Student: The target is a ricin B lectin domain-containing protein from Penicillium: MKTFVALGALVALCHSAFGLDEGAYTIGSASLQSNKILSVNEEDGKTLSFSPDNNDGSQAWRFTRVEFDNQRDFLINSTFSGGYINCGEQRDSPCVLGDEPQIFTAELVGDNSYELVSQPSGYFLRADGEKLQIAEWDQSPDEQFVLTQVDY

The starting design is a 65-residue minibinder: RNYRFSDDPEIRRLYYKVRLELYEQHREAFERLFAGSGLSREEQEIVFDEFIEREVNRYLAELLQ

Structure prediction before any mutation:
């Protein structure tokens, strides 16, 4: 019998500080300078690129927890257009905004630095130049993102 | 062995796919288990996440033998 209820109570006292909280964030690539953050094209409301921080809603991303029991999994939508980030399921598929959300698992890998894993494909988000796509994990800074909470 | 940190890209990808499936498979049972338990929502989530991580790793260890 592998019951763990009593042990879990002790561990829970330590874990509240480790996860990403729900809220609005800028998304910077660890491989780009910190002044470039994920932005939606304001004219089409769909195209994503990394561009200089302008402190506007096209660069603020709402992370909303999915369902009970999933403290690391989020939907990500633009505070500007309301569209959800969706990267398809194929290796190297570009990420765009649309009506159909995807689940992203946020894995802390440094000080406010995260790997973001797209579900159901299991591919990792990757900054490729100034574009966002999914890719195989490769340990590079291109697959690490600095999430900075903003008031939006 | 914790496949969450594997250096093999395919195993890393498989870890997350299986994790989501097991999370969905066990969610309802864990909600019932913790009903009335006295644990906070956060404590329940941490315990559940630790269980799922162990189950994913056990499943992958058997699959990849």
């Amino acid at each position: 019998m592998k019951t763990f209820v009593a042990l879990g109570a002790l561990v829970a006292l330590c874990h509240s500080a480790f996860g990403l909280d729900e809220g609005a964030y800028t998304i910077g690539s660890a491989s780009l300078q910190s002044n470039k953050i994920l932005s939606v094209n304001e004219e089409d409301g769909k195209t994503l690129s990394f561009s200089p921080d302008n402190n506007d809603g096209s660069q603020a991303w709402r992370f909303t927890r999915v369902e009970f029991d999933n403290q690391r999994d989020f939907l990500i939508n633009s505070t500007f257009s309301g569209g959800y980030i969706n990267c398809g399921e194929q290796r190297d598929s570009p990420c765009v905004l649309g009506d159909e959300p995807q689940i992203f698992t946020a894995e802390l890998v440094g000080d406010n630095s995260y790997e973001l894993v797209s579900q159901p494909s299991g591919y990792f988000l990757r900054a490729d130049g100034e574009k966002l796509q999914i890719a195989e994990w490769d340990q590079s800074p291109d697959e690490q993102f600095v999430l900075t909470q903003v008031d939006y | 062995r914790n496949y969450r940190f594997s250096d093999d890209p395919e195993i890393r990808r498989l870890y997350y796919k299986v994790r989501l499936e097991l999370y969905e498979q066990h969610r309802e049972a864990f909600e019932r288990l913790f009903a009335g338990s006295g644990l906070s929502r956060e404590e329940q989530e941490i315990v559940f996440d630790e269980f799922i991580e162990r189950e994913v790793n056990r499943y992958l260890a058997e699959l990849l033998q």

How does it sit?

Tutor: Its first helix lies across target strands and loops, from Trp137 and Phe124 to the loop carrying Phe68 and Asp69. Its second helix meets that same loop and reaches target Val11. Every structure and outcome here is computed, so effects on binding are plausible guesses rather than measurements.

Student: What does Arg4→Ala do to the binder?

Tutor: It is predicted to diminish binding sharply, leaving no reliable pose. From its loop, Arg4 forms a salt bridge with target Glu107, despite lying near the positive target Arg72. Alanine has neither the reach nor the charge for that pairing, which probably explains the loss.

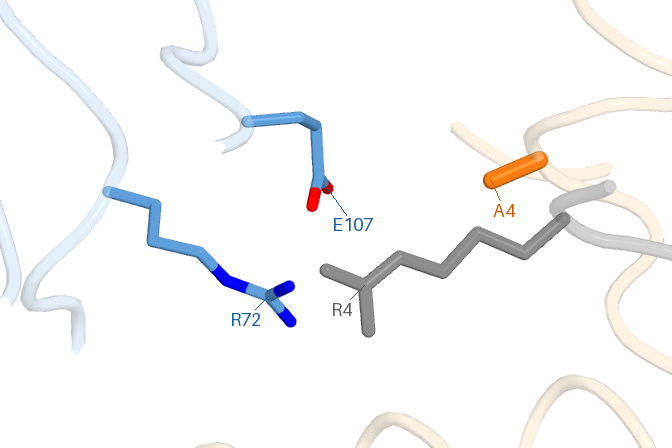
Arg4→Ala beside target Arg72 and Glu107, with the old side chain gray, the new one orange and target residues blue. Each close-up shows one of several predicted models, with close polar atoms joined by dashes; a bond that most other predictions lack is treated as absent in the text.

Student: And Arg19→Trp with Glu43→Ser?

Tutor: Predicted binding is greatly reduced, and the placement becomes uncertain. Arg19, in the first helix, hydrogen-bonds to target Asn70 and pairs with Asp73, a salt bridge tryptophan cannot make. Glu43 has no lasting target contact, so I suspect position 19, though the mutations come together.

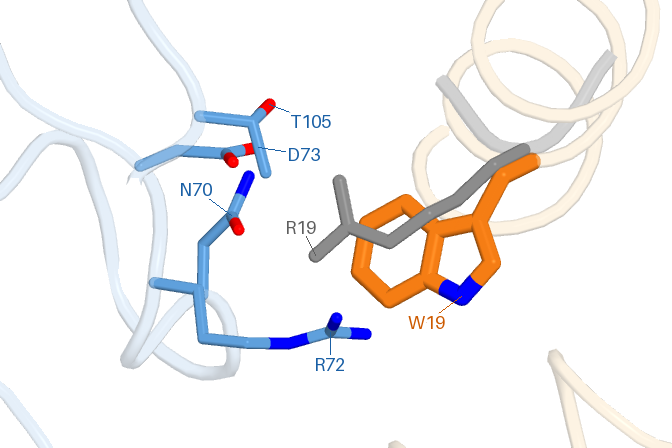
Arg19→Trp overlaid on the parent pose, near target Asn70, Arg72, Asp73 and Thr105.

Student: What about Pro9→Thr in the first helix?

Tutor: Predicted binding is essentially unchanged. Proline only grazes target Glu136 and Trp137, while threonine rests against Trp137. That closer fit at the interface's edge seems to count for little, and the parent sequence stays.

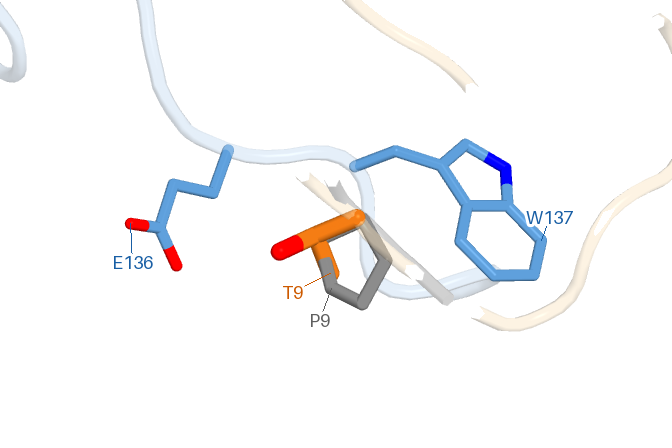
Pro9→Thr beside target Glu136 and Trp137.

Student: In the second helix, how do Ile46→Thr and Asp49→Arg fare?

Tutor: This candidate scores far below the parent sequence, with no dependable pose. Ile46 lies against target Val11, His15 and Gln71, and Asp49 pairs with target Arg72. Threonine offers less hydrophobic surface, and arginine could turn attraction into repulsion; either may contribute.

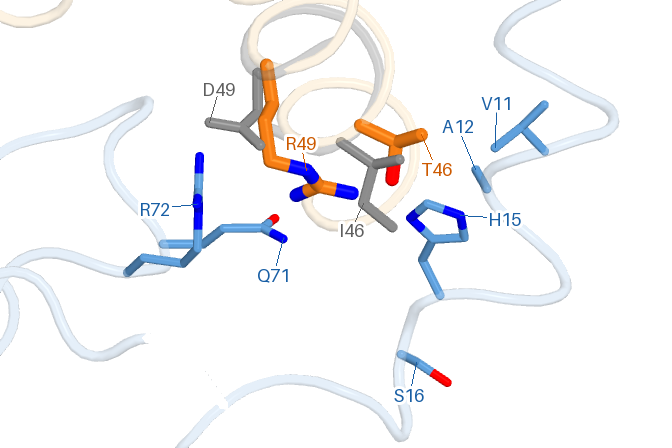
Ile46→Thr and Asp49→Arg overlaid on the parent pose, near target Val11, His15, Gln71 and Arg72.

Student: What happens with Leu20→Asn?

Tutor: It scores about level with the parent sequence. Both side chains lean on target Gln119 from the first helix, so this spot apparently accepts a polar residue as readily as a hydrophobic one.

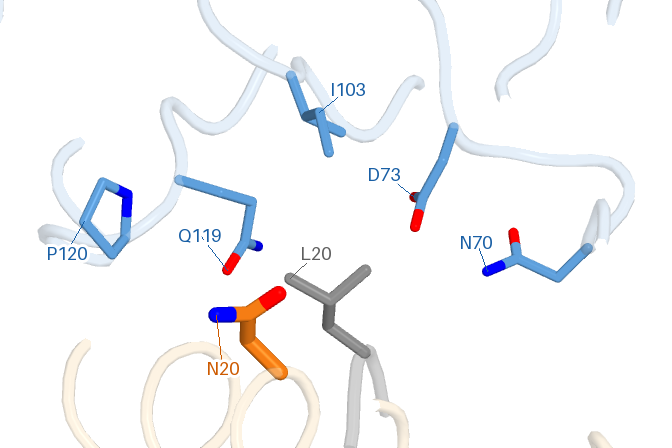
Leu20→Asn among target Asn70, Asp73, Ile103 and Gln119.

Student: And Tyr16→Val, a turn earlier?

Tutor: Predicted binding drops steeply, and no trustworthy pose remains. Tyr16 lies across target Thr105, Glu107, Val117 and Phe124, hydrogen-bonding to Glu107 and, through its backbone, to Gln119. Valine is probably too short to cover this strand surface, and it lacks the hydroxyl.

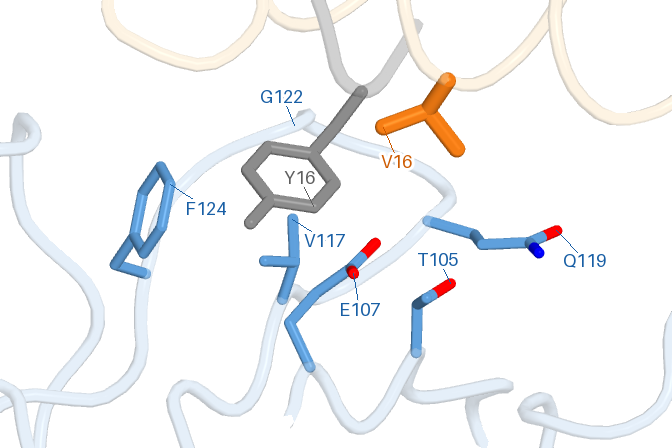
Tyr16→Val facing target Thr105, Glu107, Val117 and Phe124.

Student: Does Val56→Thr matter?

Tutor: Predicted binding holds steady. Neither residue keeps contact with the target from this part of the second helix. Elsewhere, binder Ile46 trades target His15 for Phe18, to no evident effect.

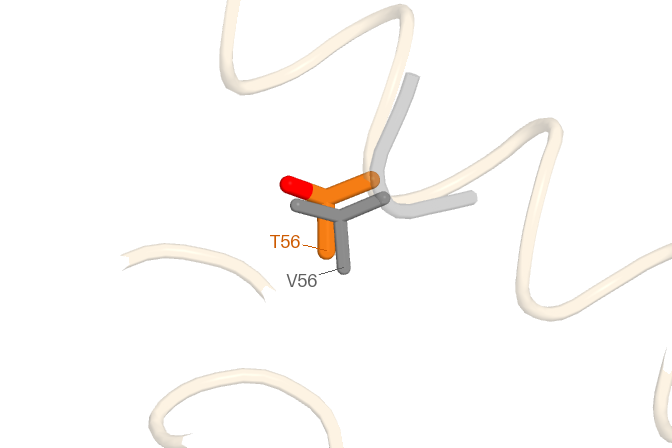
Val56→Thr, with no target residue near enough to show.

Student: What of Arg4→Trp with Asp7→Met?

Tutor: The pair is predicted to diminish binding severely, and the pose becomes unreliable. Asp7, also in a loop, only brushes target Trp137, whereas Arg4 holds the salt bridge to target Glu107. Together with the alanine result, this suggests that bulk cannot replace the charge, although Met7 may share the blame.

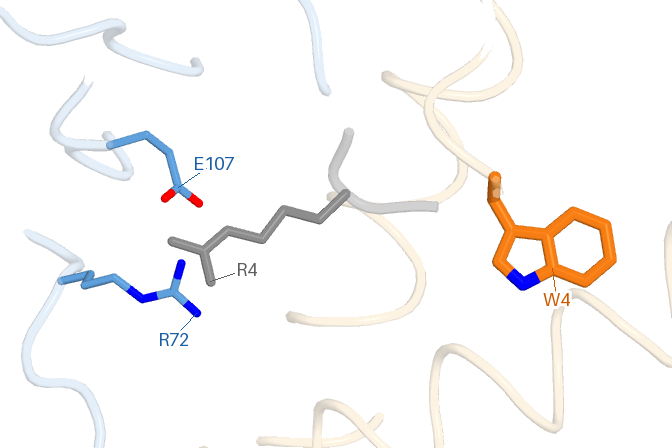
Arg4→Trp overlaid on the parent pose, beside target Arg72 and Glu107.

Student: How about Lys17→Val in the first helix?

Tutor: Predicted binding is improved, and this becomes the parent sequence. Lysine hydrogen-bonds to the backbone of target Pro120 and rests on Ser121; valine just skims the loop from Gln119 to Gly122. The contacts don't explain the gain, though a compact side chain may cost less to settle there than a flexible, charged one.

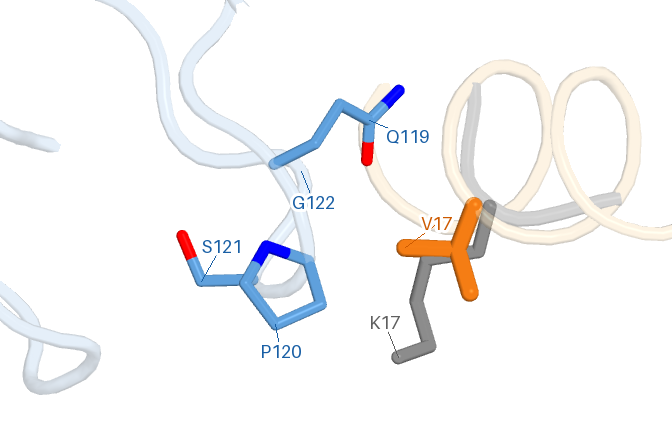
Lys17→Val beside the target loop from Gln119 to Gly122.

Student: With Val17 in place, what do Arg12→Glu and Ile46→Phe do?

Tutor: Predicted binding is heavily reduced, with no convincing placement. Arg12, in the first helix, pairs with target Glu115 and lies against Phe124 and Trp137, so glutamate would put like charges together. Ile46 touches target Ala12 in this parent sequence, and phenylalanine might crowd that helix. Their effects can't be separated.

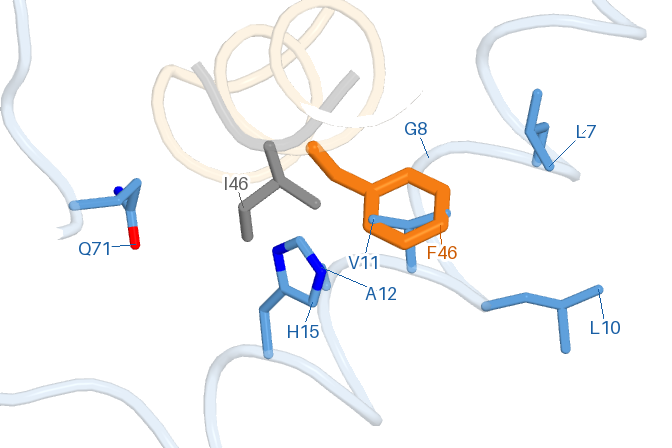
Ile46→Phe overlaid on the parent pose, near target Val11, Ala12, His15 and Gln71.

Student: And Leu20→Arg with Glu31→Gln?

Tutor: These are predicted to boost binding, and both carry forward. Arg20 keeps leucine's contacts with target Ile103 and Gln119, adding a hydrogen bond to Gln119 and salt bridges to Asp69 and Asp73. Its long chain and positive tip suit a hydrophobic patch bordered by acids. Further along the helix, Gln31 settles against target Phe68, where Glu31 has no stable contact in the parent sequence. Neither mutation can claim the gain alone.

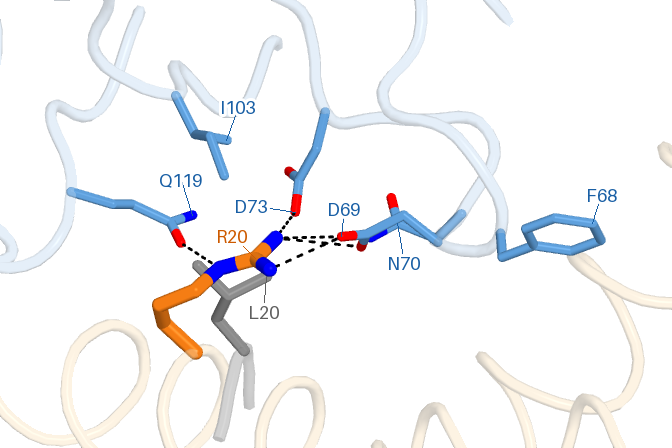
Leu20→Arg among target Asp69, Asp73, Ile103 and Gln119.

Student: What does Val56→Thr do in this background?

Tutor: It leaves predicted binding much as it is. Position 56 still stays clear of the target. Binder Arg19 loses hydrogen bonds to target Asn70 and Thr105 while other contacts form, and the shifts appear to balance.

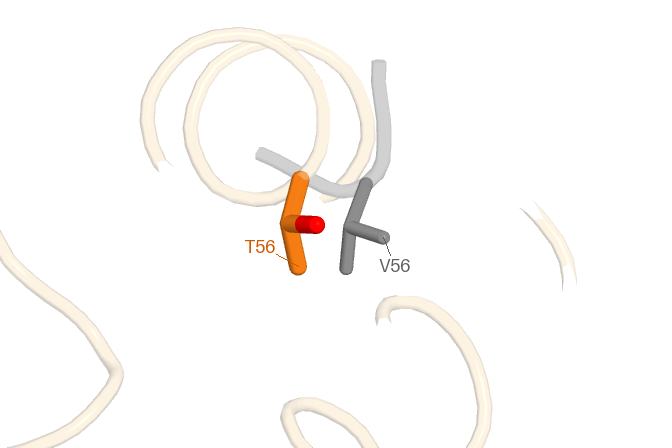
Val56→Thr, with no target residue within drawing range.

Student: How do Glu42→Met and Glu53→Asp compare, both in the second helix?

Tutor: They score on a par with the parent sequence. Either residue at 42 merely brushes target Gln71. The shorter Asp53 loses the salt bridge to target Arg72, which therefore looks dispensable, perhaps because binder Asp49 also pairs with it.

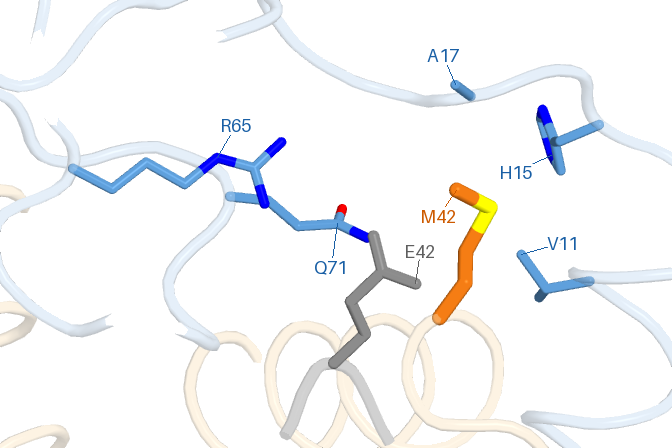
Glu42→Met near target Val11, His15, Arg65 and Gln71.

Student: What about Tyr23→Ile with Gln31→Glu?

Tutor: Predicted binding is about the same. In the first helix, Ile23 keeps tyrosine's contact with target Asp69 but gives up Asn70 and its hydrogen bond. Glu31 meets target Phe68 just as glutamine does. That hints that Arg20 supplies most of the earlier gain, although the change at 23 clouds the comparison.

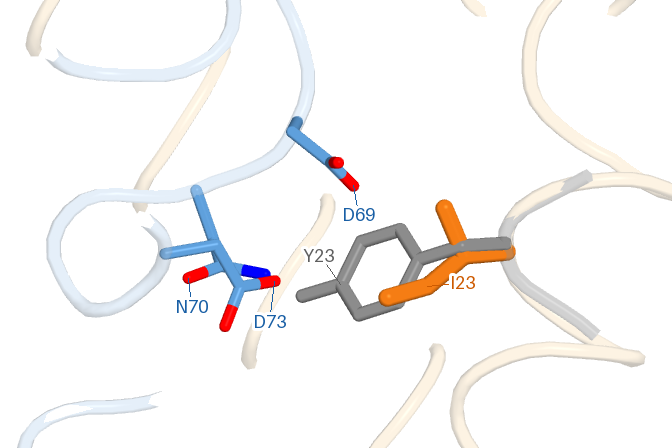
Tyr23→Ile beside target Asp69, Asn70 and Asp73.

Student: And Leu39→Phe with Glu50→Ser?

Tutor: There is no real change in predicted binding. Neither original residue has a persistent target contact. Phe39 reaches target Val5 from a binder loop, and Ser50 grazes Val11, while binder Glu53 loses target Arg72. Extra contact near the target's N-terminus brings no net benefit here.

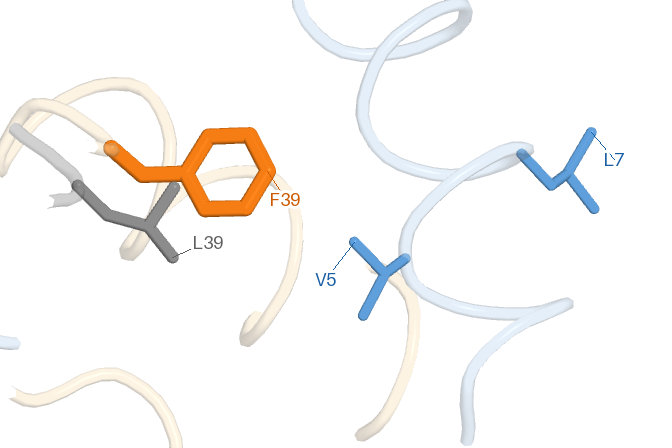
Leu39→Phe near target Val5 and Leu7.

Student: What follows from Arg12→Glu with Arg20→Lys?

Tutor: The candidate scores far below the parent sequence and cannot be placed with confidence. Lysine keeps the charge that pairs with target Asp69 and Asp73, though it is shorter and has fewer hydrogen-bond donors. Glu12 would replace a salt bridge to target Glu115 with repulsion. Both candidates carrying it fall steeply, making it the likelier cause, but it never appears alone.

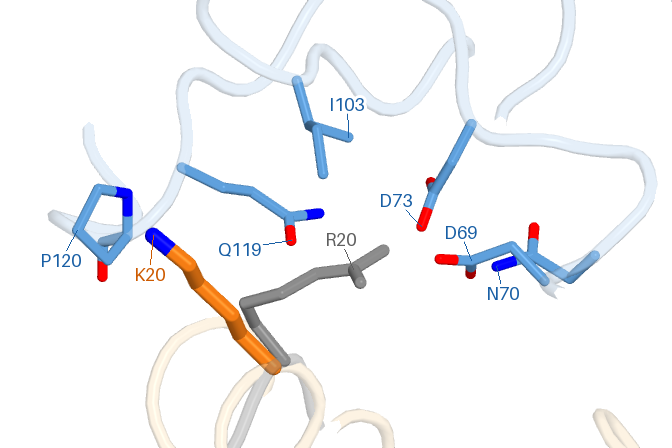
Arg20→Lys overlaid on the parent pose, near target Asp69, Asp73, Ile103 and Gln119.

Student: How do Pro9→Leu and Arg41→Phe turn out?

Tutor: Predicted binding is reduced, so the parent sequence stands. Leu9 presses against target Glu136, which proline only skims, and Phe41, in the second helix, meets target Phe68 as arginine does. The contacts give no clear reason. Possibly hydrophobic side chains suit these acidic surroundings poorly, but either mutation could be responsible.

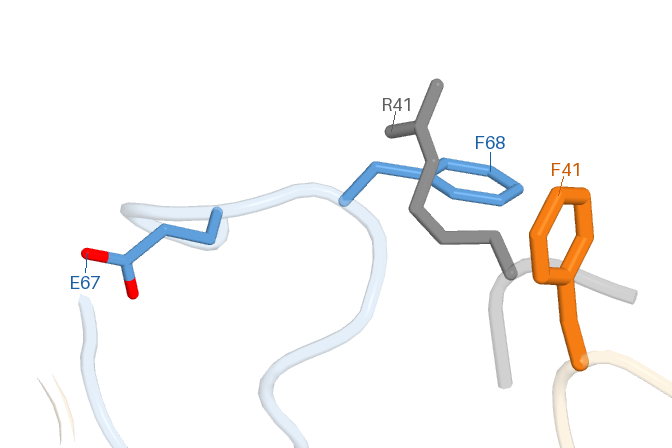
Arg41→Phe beside target Glu67 and Phe68.

Student: And Ile46→Val with Asp49→Ser?

Tutor: Predicted binding is roughly unchanged. Val46 loses target Val11 and only grazes Gln71, while Ser49 gives up the salt bridge to target Arg72 and most of the contact with Asn70. Those interactions seem optional, so the earlier fall with Thr46 and Arg49 may reflect an unwelcome charge or polar group more than lost contacts.

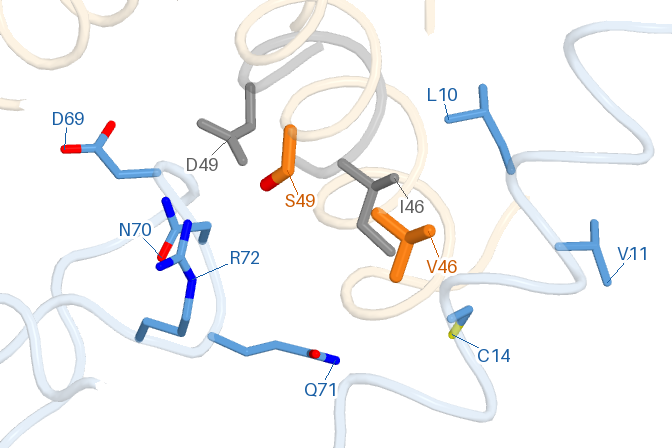
Ile46→Val and Asp49→Ser near target Val11, Asn70, Gln71 and Arg72.

Student: Which design comes out best overall?

Tutor: The one carrying Lys17→Val, Leu20→Arg and Glu31→Gln. It scores far above the starting design, with a confidently predicted interface: RNYRFSDDPEIRRLYYVVRRELYEQHREAFQRLFAGSGLSREEQEIVFDEFIEREVNRYLAELLQ

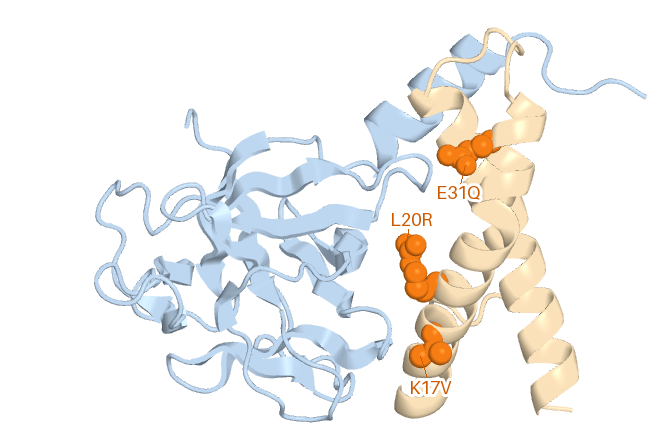
The final complex, with the target pale blue, the binder pale orange and side chains differing from the start as orange spheres.

Student: So what does this target want from a binder?

Tutor: The predictions favor positive side chains aimed at its acids, around an aromatic anchor. Binder Tyr16, covering target Val117 and Phe124, and Arg4, pairing with target Glu107, have the clearest support. Paired mutations also point to Arg12 facing target Glu115, Arg19 facing Asp73, and Arg20 spanning Asp69 and Asp73. At binder position 17, compact valine is preferred to lysine.

The second helix looks more forgiving, tolerating smaller residues at 46, 49 and 53. The predictions argue against shrinking Tyr16 or removing the charge at 4 and, less certainly, against an acid at 12, tryptophan at 19, arginine at 49 facing target Arg72, or leucine at 9 combined with phenylalanine at 41.